User: How does a binder grip a surface where greasy side chains lie among acidic ones and exposed backbone? The target is a bacterial ImmA/IrrE family metallo-endopeptidase, and the design is a 67-residue minibinder.

Target: MEFIKIMEKVADLNSLSIKDMIESEGIDVIYDEVLCYGRDSRIDKGYGQVVIFVKPDLPEQYEKFLLLHELGHFHLHMTTGISDAALQIRNIRREENEANIFACLYLLDNQIYDSEYYDTYLCSVGVPSKIADYVQECIYQYKQVRKWGNKWMRLEC

Starting binder: MSEEEIRRSARKLIAFFSRRDPELGEAVKNLSPEQERRAEEAVARLVARGEFSLESFYRHVERIAGS

Structure prediction before any mutation:
Amino acid sequence: MEFIKIMEKVADLNSLSIKDMIESEGIDVIYDEVLCYGRDSRIDKGYGQVVIFVKPDLPEQYEKFLLLHELGHFHLHMTTGISDAALQIRNIRREENEANIFACLYLLDNQIYDSEYYDTYLCSVGVPSKIADYVQECIYQYKQVRKWGNKWMRLEC
Amino acid sequence: MSEEEIRRSARKLIAFFSRRDPELGEAVKNLSPEQERRAEEAVARLVARGEFSLESFYRHVERIAGS
């Protein structure tokens, strides 16, 4: 999925709190370490229901990040329809990266033009440092592509 | 993870979804003590194997409720 498409999805949702996003979709949240299967959180869908499992007793901001990560899976990978299944075999690593980008862009409120260093802020709001670093690189690359594309358009005029 | 933790998770799942889903709640309310034991054991087995999903959960609990 293109970076801009993830930003568009966040823009559709960023007026909602995490609680409101979960409640509006009828998603259940269950705090149970055993049901996380070695992860800190996971999402499952079946019988017309969606559930997020989260480890109990996590730091509040880290829990927020995890809920946003799983909501990223919901909005990007579970509700995108038949076209995703017809385009390619699912890629777990790509999907995890996309869910992390979704979570971080939500926490930034899509404000990616005011600074070039987002990792400190993302860490301060609960994002693990490796994920913050990765998403900062994704933002940088996206901004370079846009800069190069704008340059290309001006040259053609 | 201990057998006790797994059984606790299985009971939590049954209780949670019985409260959230009225049709499931009615079926669970009407279980005999033997059916309750079998439902908990079936869900606990799914949890222990790392095979819990909403699909497998509903399939097993509904099968036991109809037995």

Expert: It has to cover the nonpolar patches while giving polar groups partners to replace the water they lose. All structures and binding outcomes here are computed, not measured.

User: The first trial puts methionine in place of the binder's Asp21, a loop residue grazing target Gln49. Does binding get worse or better?

Expert: Worse, the prediction says. Methionine packs against Gln49, but binder Tyr58 loses its hold there, suggesting that the newcomer displaces a better partner. The starting design remains the current lead.

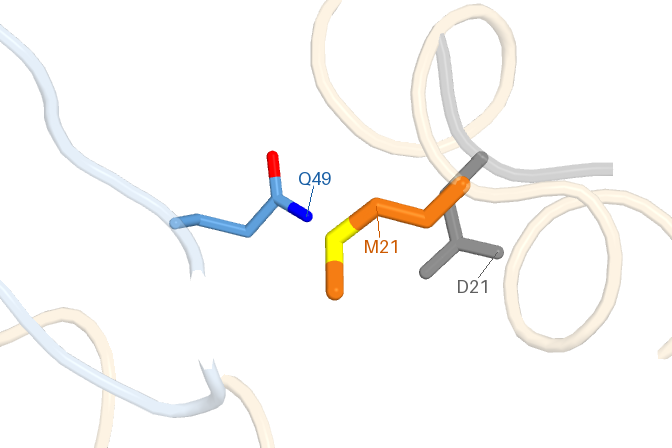
Methionine in place of Asp21 near target Gln49, with the old side chain gray, the new one orange and target residues blue. Only one of the repeated predictions is pictured each time, with dashes for its possible hydrogen bonds; only those that persist from model to model count as bonds in the text.

User: In helix 1, binder Lys12 bonds to target Asp32 and the Tyr31 backbone; in helix 4, Glu55 touches target Tyr47. How would glutamine in place of Lys12 and tryptophan in place of Glu55 fare?

Expert: Likely on par with the current lead, which stays. Gln12 makes no lasting contact, while Trp55 covers target Gly46 and Tyr47. A loss and a gain may cancel, or both may be minor.

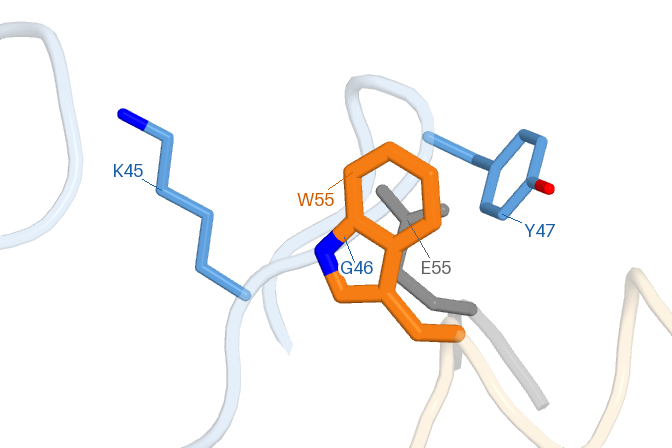
Tryptophan in place of Glu55, beside target Gly46 and Tyr47.

User: Binder Arg20, in helix 1, forms a salt bridge with target Asp28. Leu54, in helix 4, nestles against target Lys45, Gly46 and Gln49 through Val51. Is binding gained or reduced with glutamate in place of Arg20 and phenylalanine in place of Leu54?

Expert: Predicted binding is greatly reduced, and no reliable bound arrangement emerges. Glutamate may repel Asp28, and the ring may not fit, but their effects can't be separated.

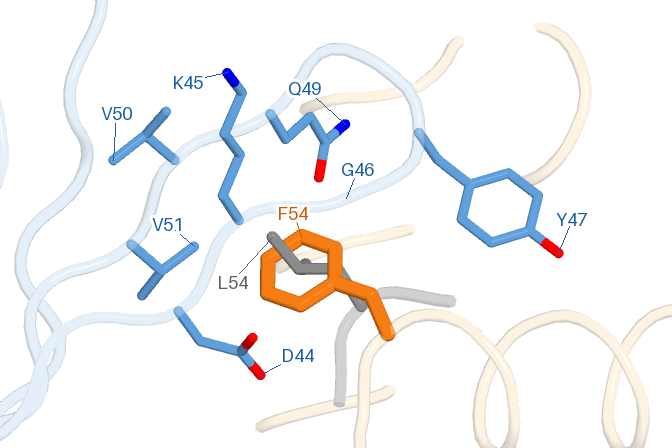
Phenylalanine in place of Leu54, among target Asp44 to Tyr47 and Gln49 to Val51.

User: Binder Tyr58, in helix 4, touches target Tyr47 and hydrogen-bonds to Gln49. With methionine in place of Tyr58 and histidine in place of the salt-bridging Lys12, does the binder hold on as well?

Expert: No, it is predicted to hold less well. His12 hydrogen-bonds to target Asp32 without a salt bridge, and Met58 keeps Tyr47 but loses Gln49. Binder Leu54 also loses its backbone bond to target Asp44, so the cost may be shared.

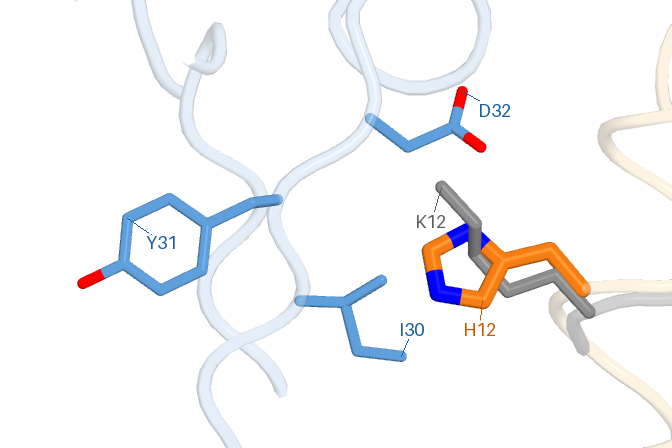
Histidine in place of Lys12, near target Tyr31 and Asp32.

User: Binder Phe16, in helix 1, rests on target Asp28 and Ile30. What's the verdict on alanine in place of Phe16, with phenylalanine in place of Lys12?

Expert: Unfavorable: weaker predicted binding. Phe12 reaches Ile30, but Ala16 has no steady partner. The relocated ring apparently can't repay the loss of both the original ring and lysine's bonds.

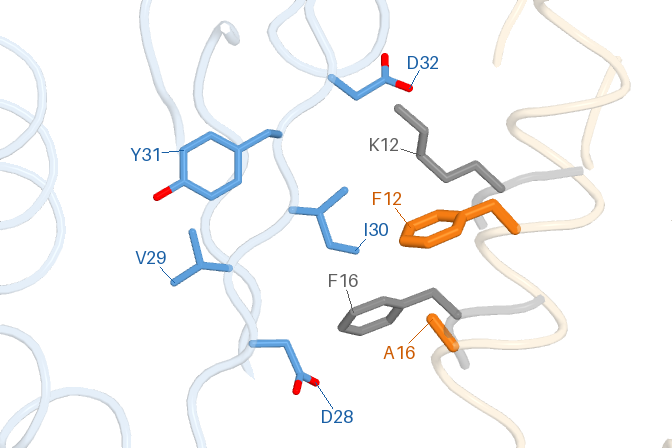
Phenylalanine in place of Lys12 and alanine in place of Phe16, along target Asp28 to Asp32.

User: Binder Phe17, in helix 1, lies against target Ile30 and Val51. With tyrosine in place of Phe17, how does the binder compare with the current lead?

Expert: It is predicted to bind better, and becomes the current lead. Tyr17 keeps Ile30, trades Val51 for target Gln49 and hydrogen-bonds to target Asp28. Binder Arg20 also gains a bond to the target's Gly26 backbone. The hydroxyl probably suits this boundary between greasy and polar surface.

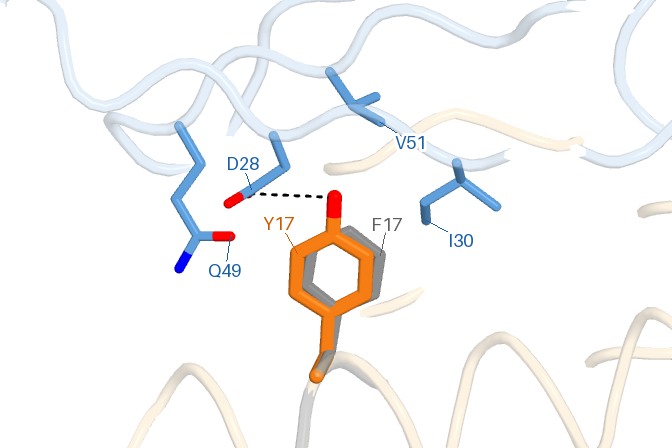
Tyrosine in place of Phe17, among target Asp28, Ile30, Gln49 and Val51.

User: Take tyrosine in place of that Arg20, plus aspartate in place of Arg59, which has no steady target contact from helix 4. Is binding worse or better?

Expert: Far worse in the prediction, with no dependable placement of the binder. Losing arginine's bonds to target Asp28 and Gly26 is a plausible cause, though Asp59 may contribute.

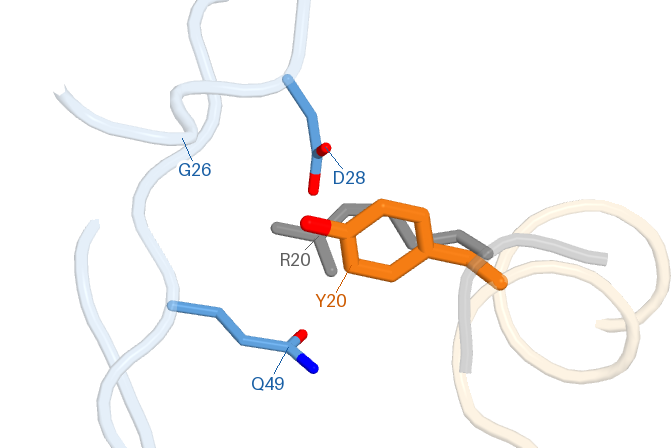
Tyrosine in place of Arg20, near target Gly26, Asp28 and Gln49.

User: How would the binder fare with alanine in place of Glu55, which leans on target Tyr47?

Expert: Its expected binding matches that of the current lead, which stays. Ala55 only brushes target Gly46, so glutamate's contact seems dispensable.

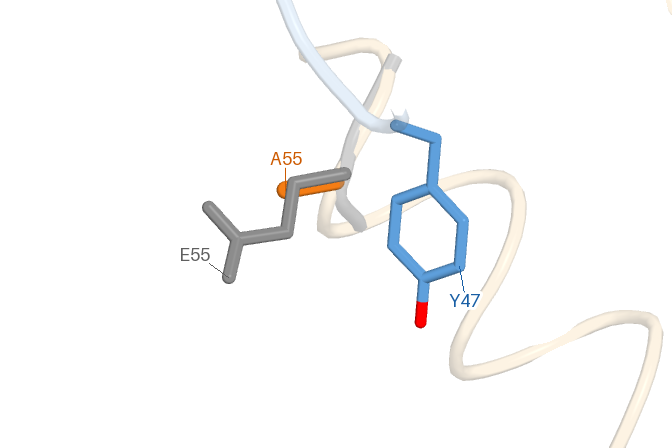
Alanine in place of Glu55, beside target Tyr47.

User: Binder Glu5, in helix 1, grazes target Val34. Is binding gained or reduced with valine in place of Glu5 and isoleucine in place of the salt-bridging Arg20?

Expert: Reduced, as modelled. Val5 still only grazes Val34, while Ile20 skims target Asp28 and Gln49. The missing arginine bonds are the likelier cause, though neither mutation is tested alone.

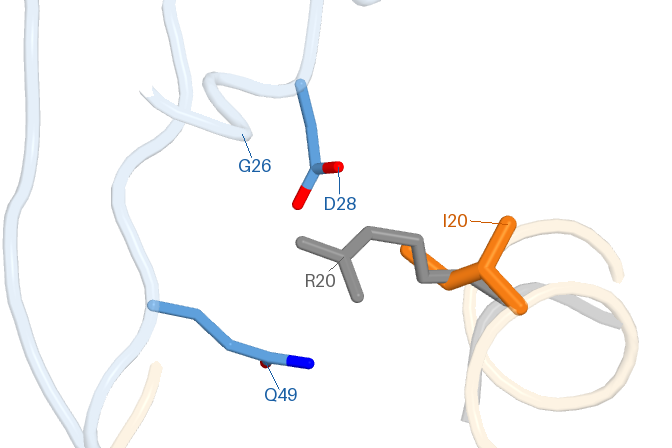
Isoleucine in place of Arg20, near target Gly26, Asp28 and Gln49.

User: Binder Phe16 covers target Asp28 and Ile30, and binder Tyr58 meets target Tyr47 and Gln49. With valine in place of Phe16 and tryptophan in place of Tyr58, is the hold as good?

Expert: No, the predicted hold is far weaker. Val16 retains only Ile30, Trp58 retains only Tyr47, and binder Tyr17 slips off Ile30. Shrinking one side chain while enlarging another may unseat the binding face.

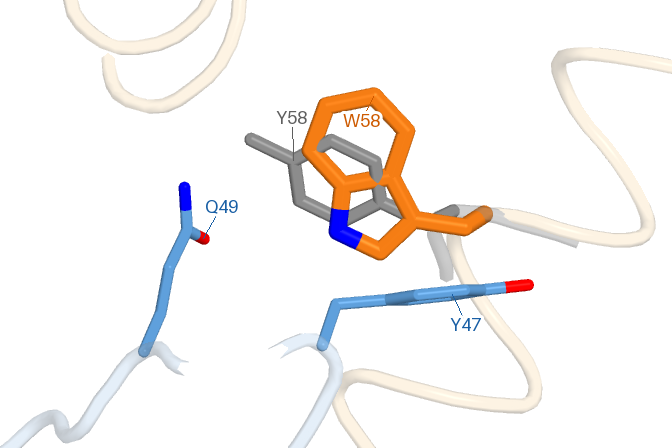
Tryptophan in place of Tyr58, beside target Tyr47 and Gln49.

User: What's the verdict on asparagine in place of Tyr17, which bonds to target Asp28 and covers Ile30?

Expert: Very unfavorable: much weaker computed binding, with no trustworthy complex. Asparagine can hydrogen-bond, but probably lacks the reach and nonpolar surface of an aromatic ring.

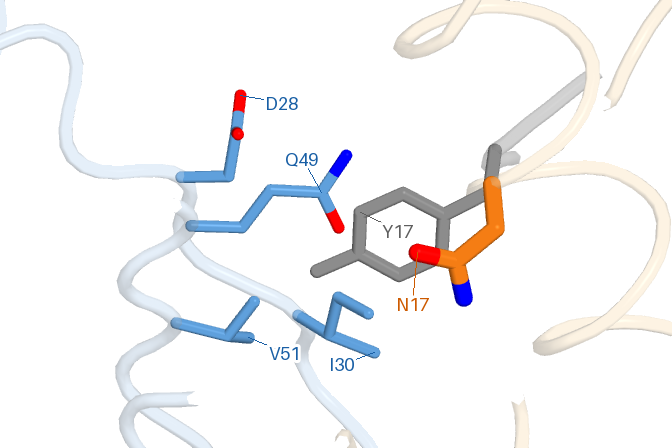
Asparagine in place of Tyr17, among target Asp28, Ile30, Gln49 and Val51.

User: Binder Leu46, in helix 3, just brushes target Tyr37. With glutamine in place of Leu46, how does the binder compare?

Expert: It is predicted to bind worse than the current lead. Gln46 brushes Tyr37 too, but binder Phe52 loses contact with target Leu35. Leucine may help position that loop residue from within the binder.

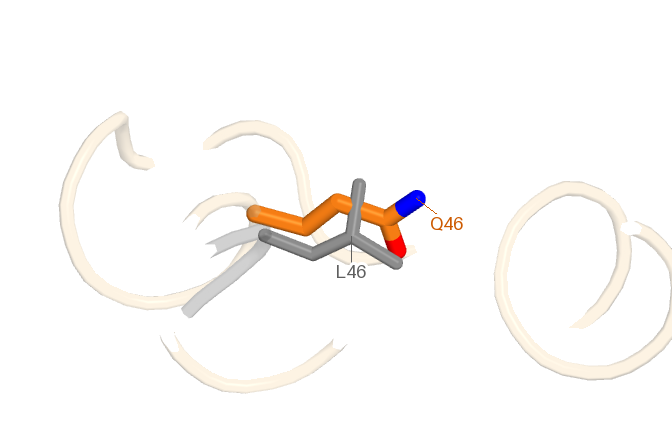
Glutamine in place of Leu46, with no target residue close enough to draw.

User: Binder Met1, at the chain's tip, touches target Val34, and Val47, in helix 3, touches target Leu35. Is binding worse or better with proline in place of Met1 and isoleucine in place of Val47?

Expert: Better, by prediction, and both mutations join Tyr17 in the current lead. Each keeps the same partner, so the contacts don't explain the gain. Isoleucine may fill space more snugly, or proline may stiffen the tip.

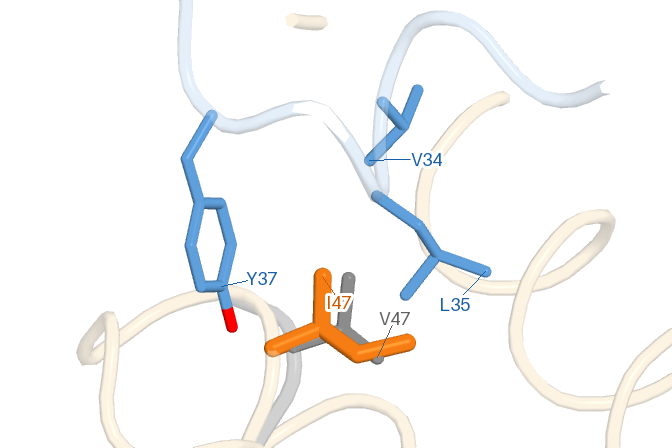
Isoleucine in place of Val47, near target Val34, Leu35 and Tyr37.

User: How would valine in place of Ala27, in helix 2, and arginine in place of Gly66, in helix 4, fare? Neither original residue steadily touches the target.

Expert: Likely level with the current lead, so neither is kept. The new side chains also stay off the target, which probably explains it.

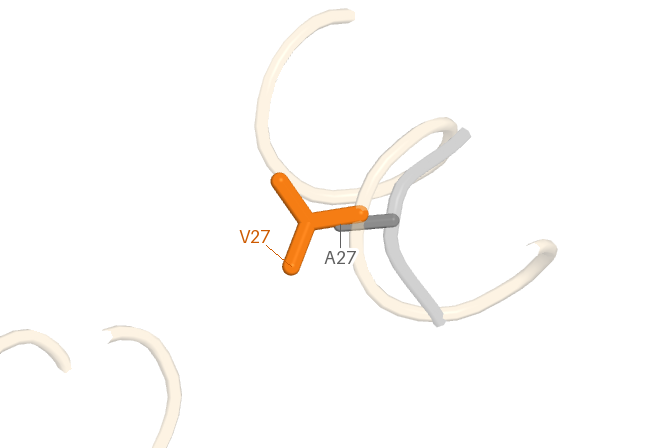
Valine in place of Ala27, with no target residue close enough to draw.

User: Is binding gained or reduced with arginine in place of Glu36 and alanine in place of Arg37, both off the interface in helix 3?

Expert: Neither; predicted binding is about the same, and the current lead stands. Both positions remain out of contact. Target Tyr47 loses a hydrogen bond from binder Glu62 and gains packing from binder Glu55, perhaps an even trade.

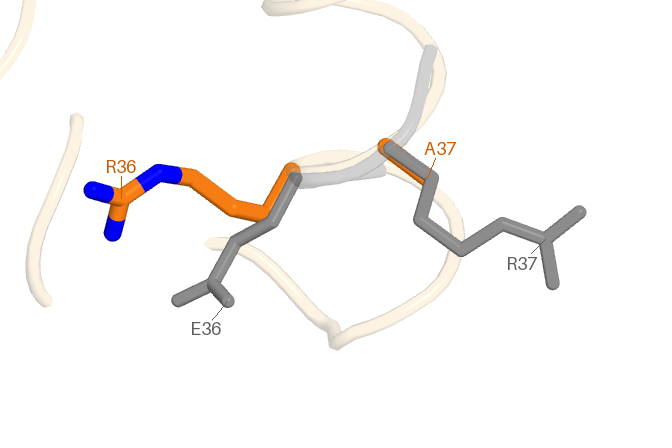
Arginine in place of Glu36 and alanine in place of Arg37, with no target residue close enough to draw.

User: Binder Ser9, in helix 1, sits against target Val34 and Leu35 and, like binder Lys12, bonds to target Asp32. With tryptophan in place of Ser9 and tyrosine in place of Lys12, does it hold on as well?

Expert: No, it is expected to hold far less well. Trp9 bonds to Asp32 and touches target Ile30, but Tyr12 finds no steady partner, and binder Leu13 and Phe16 lose nonpolar contacts. The bulky tryptophan may pry the helix out of position.

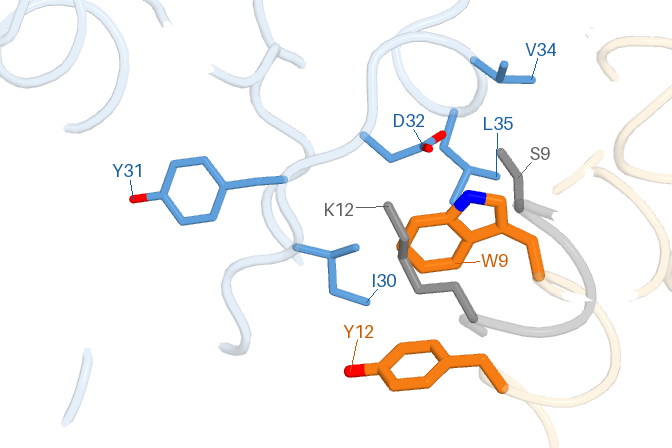
Tryptophan in place of Ser9 and tyrosine in place of Lys12, near target Ile30, Asp32, Val34 and Leu35.

User: What's the verdict on arginine in place of Ser56, a helix 4 residue without a lasting target contact?

Expert: Indifferent: no real predicted change, so it isn't kept. Arg56 has no steady partner either, and new packing between binder Phe52 and target Tyr37 seems to add little.

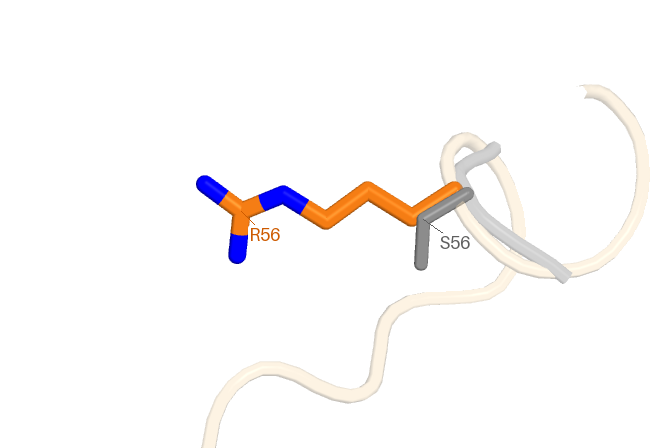
Arginine in place of Ser56, with no target residue close enough to draw.

User: Which design comes out best overall?

Expert: The one with proline in place of Met1, tyrosine in place of Phe17 and isoleucine in place of Val47. It is predicted to bind far better than the start, with a confidently modelled interface.

Final binder: PSEEEIRRSARKLIAFYSRRDPELGEAVKNLSPEQERRAEEAVARLIARGEFSLESFYRHVERIAGS

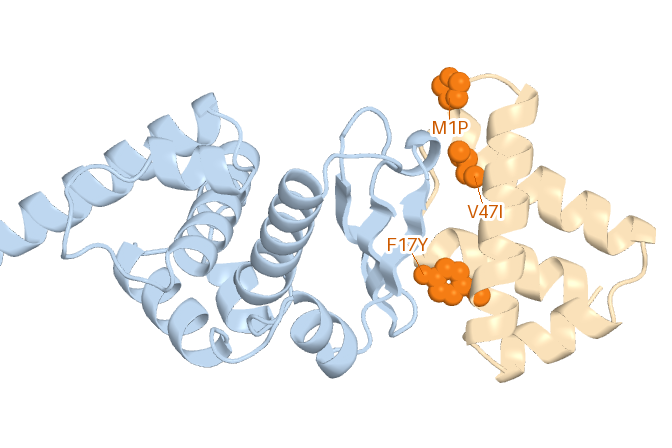
The final complex, with the target pale blue, the binder pale orange and the changed side chains as orange spheres.

User: What does this target want from a binder?

Expert: The predictions favor nonpolar packing edged with polar bonds. On binder helix 1, that means the rings of Phe16 and Tyr17 over target Ile30, with the tyrosine hydroxyl and the positive Arg20 meeting target Asp28. The binder's small Ser9 and its Lys12 serve target Asp32, though the lysine may be replaceable.

The binder's nonpolar Leu13, Ile47 and Phe52 gather around target Leu35, and its Pro1 rests on target Val34. On helix 4, the favored residues are Leu54, against the target strands around Gly46 and Val51, and Tyr58, bonding to target Gln49.

Binder position 55 and several sites off the interface tolerate change without predicted gain. The predictions disfavor losing the ring at 17, methionine at 21 and glutamine at 46. From paired mutations only, they also argue against replacing Arg20 or Tyr58, shrinking Phe16, or putting bulky rings at 9 or 54.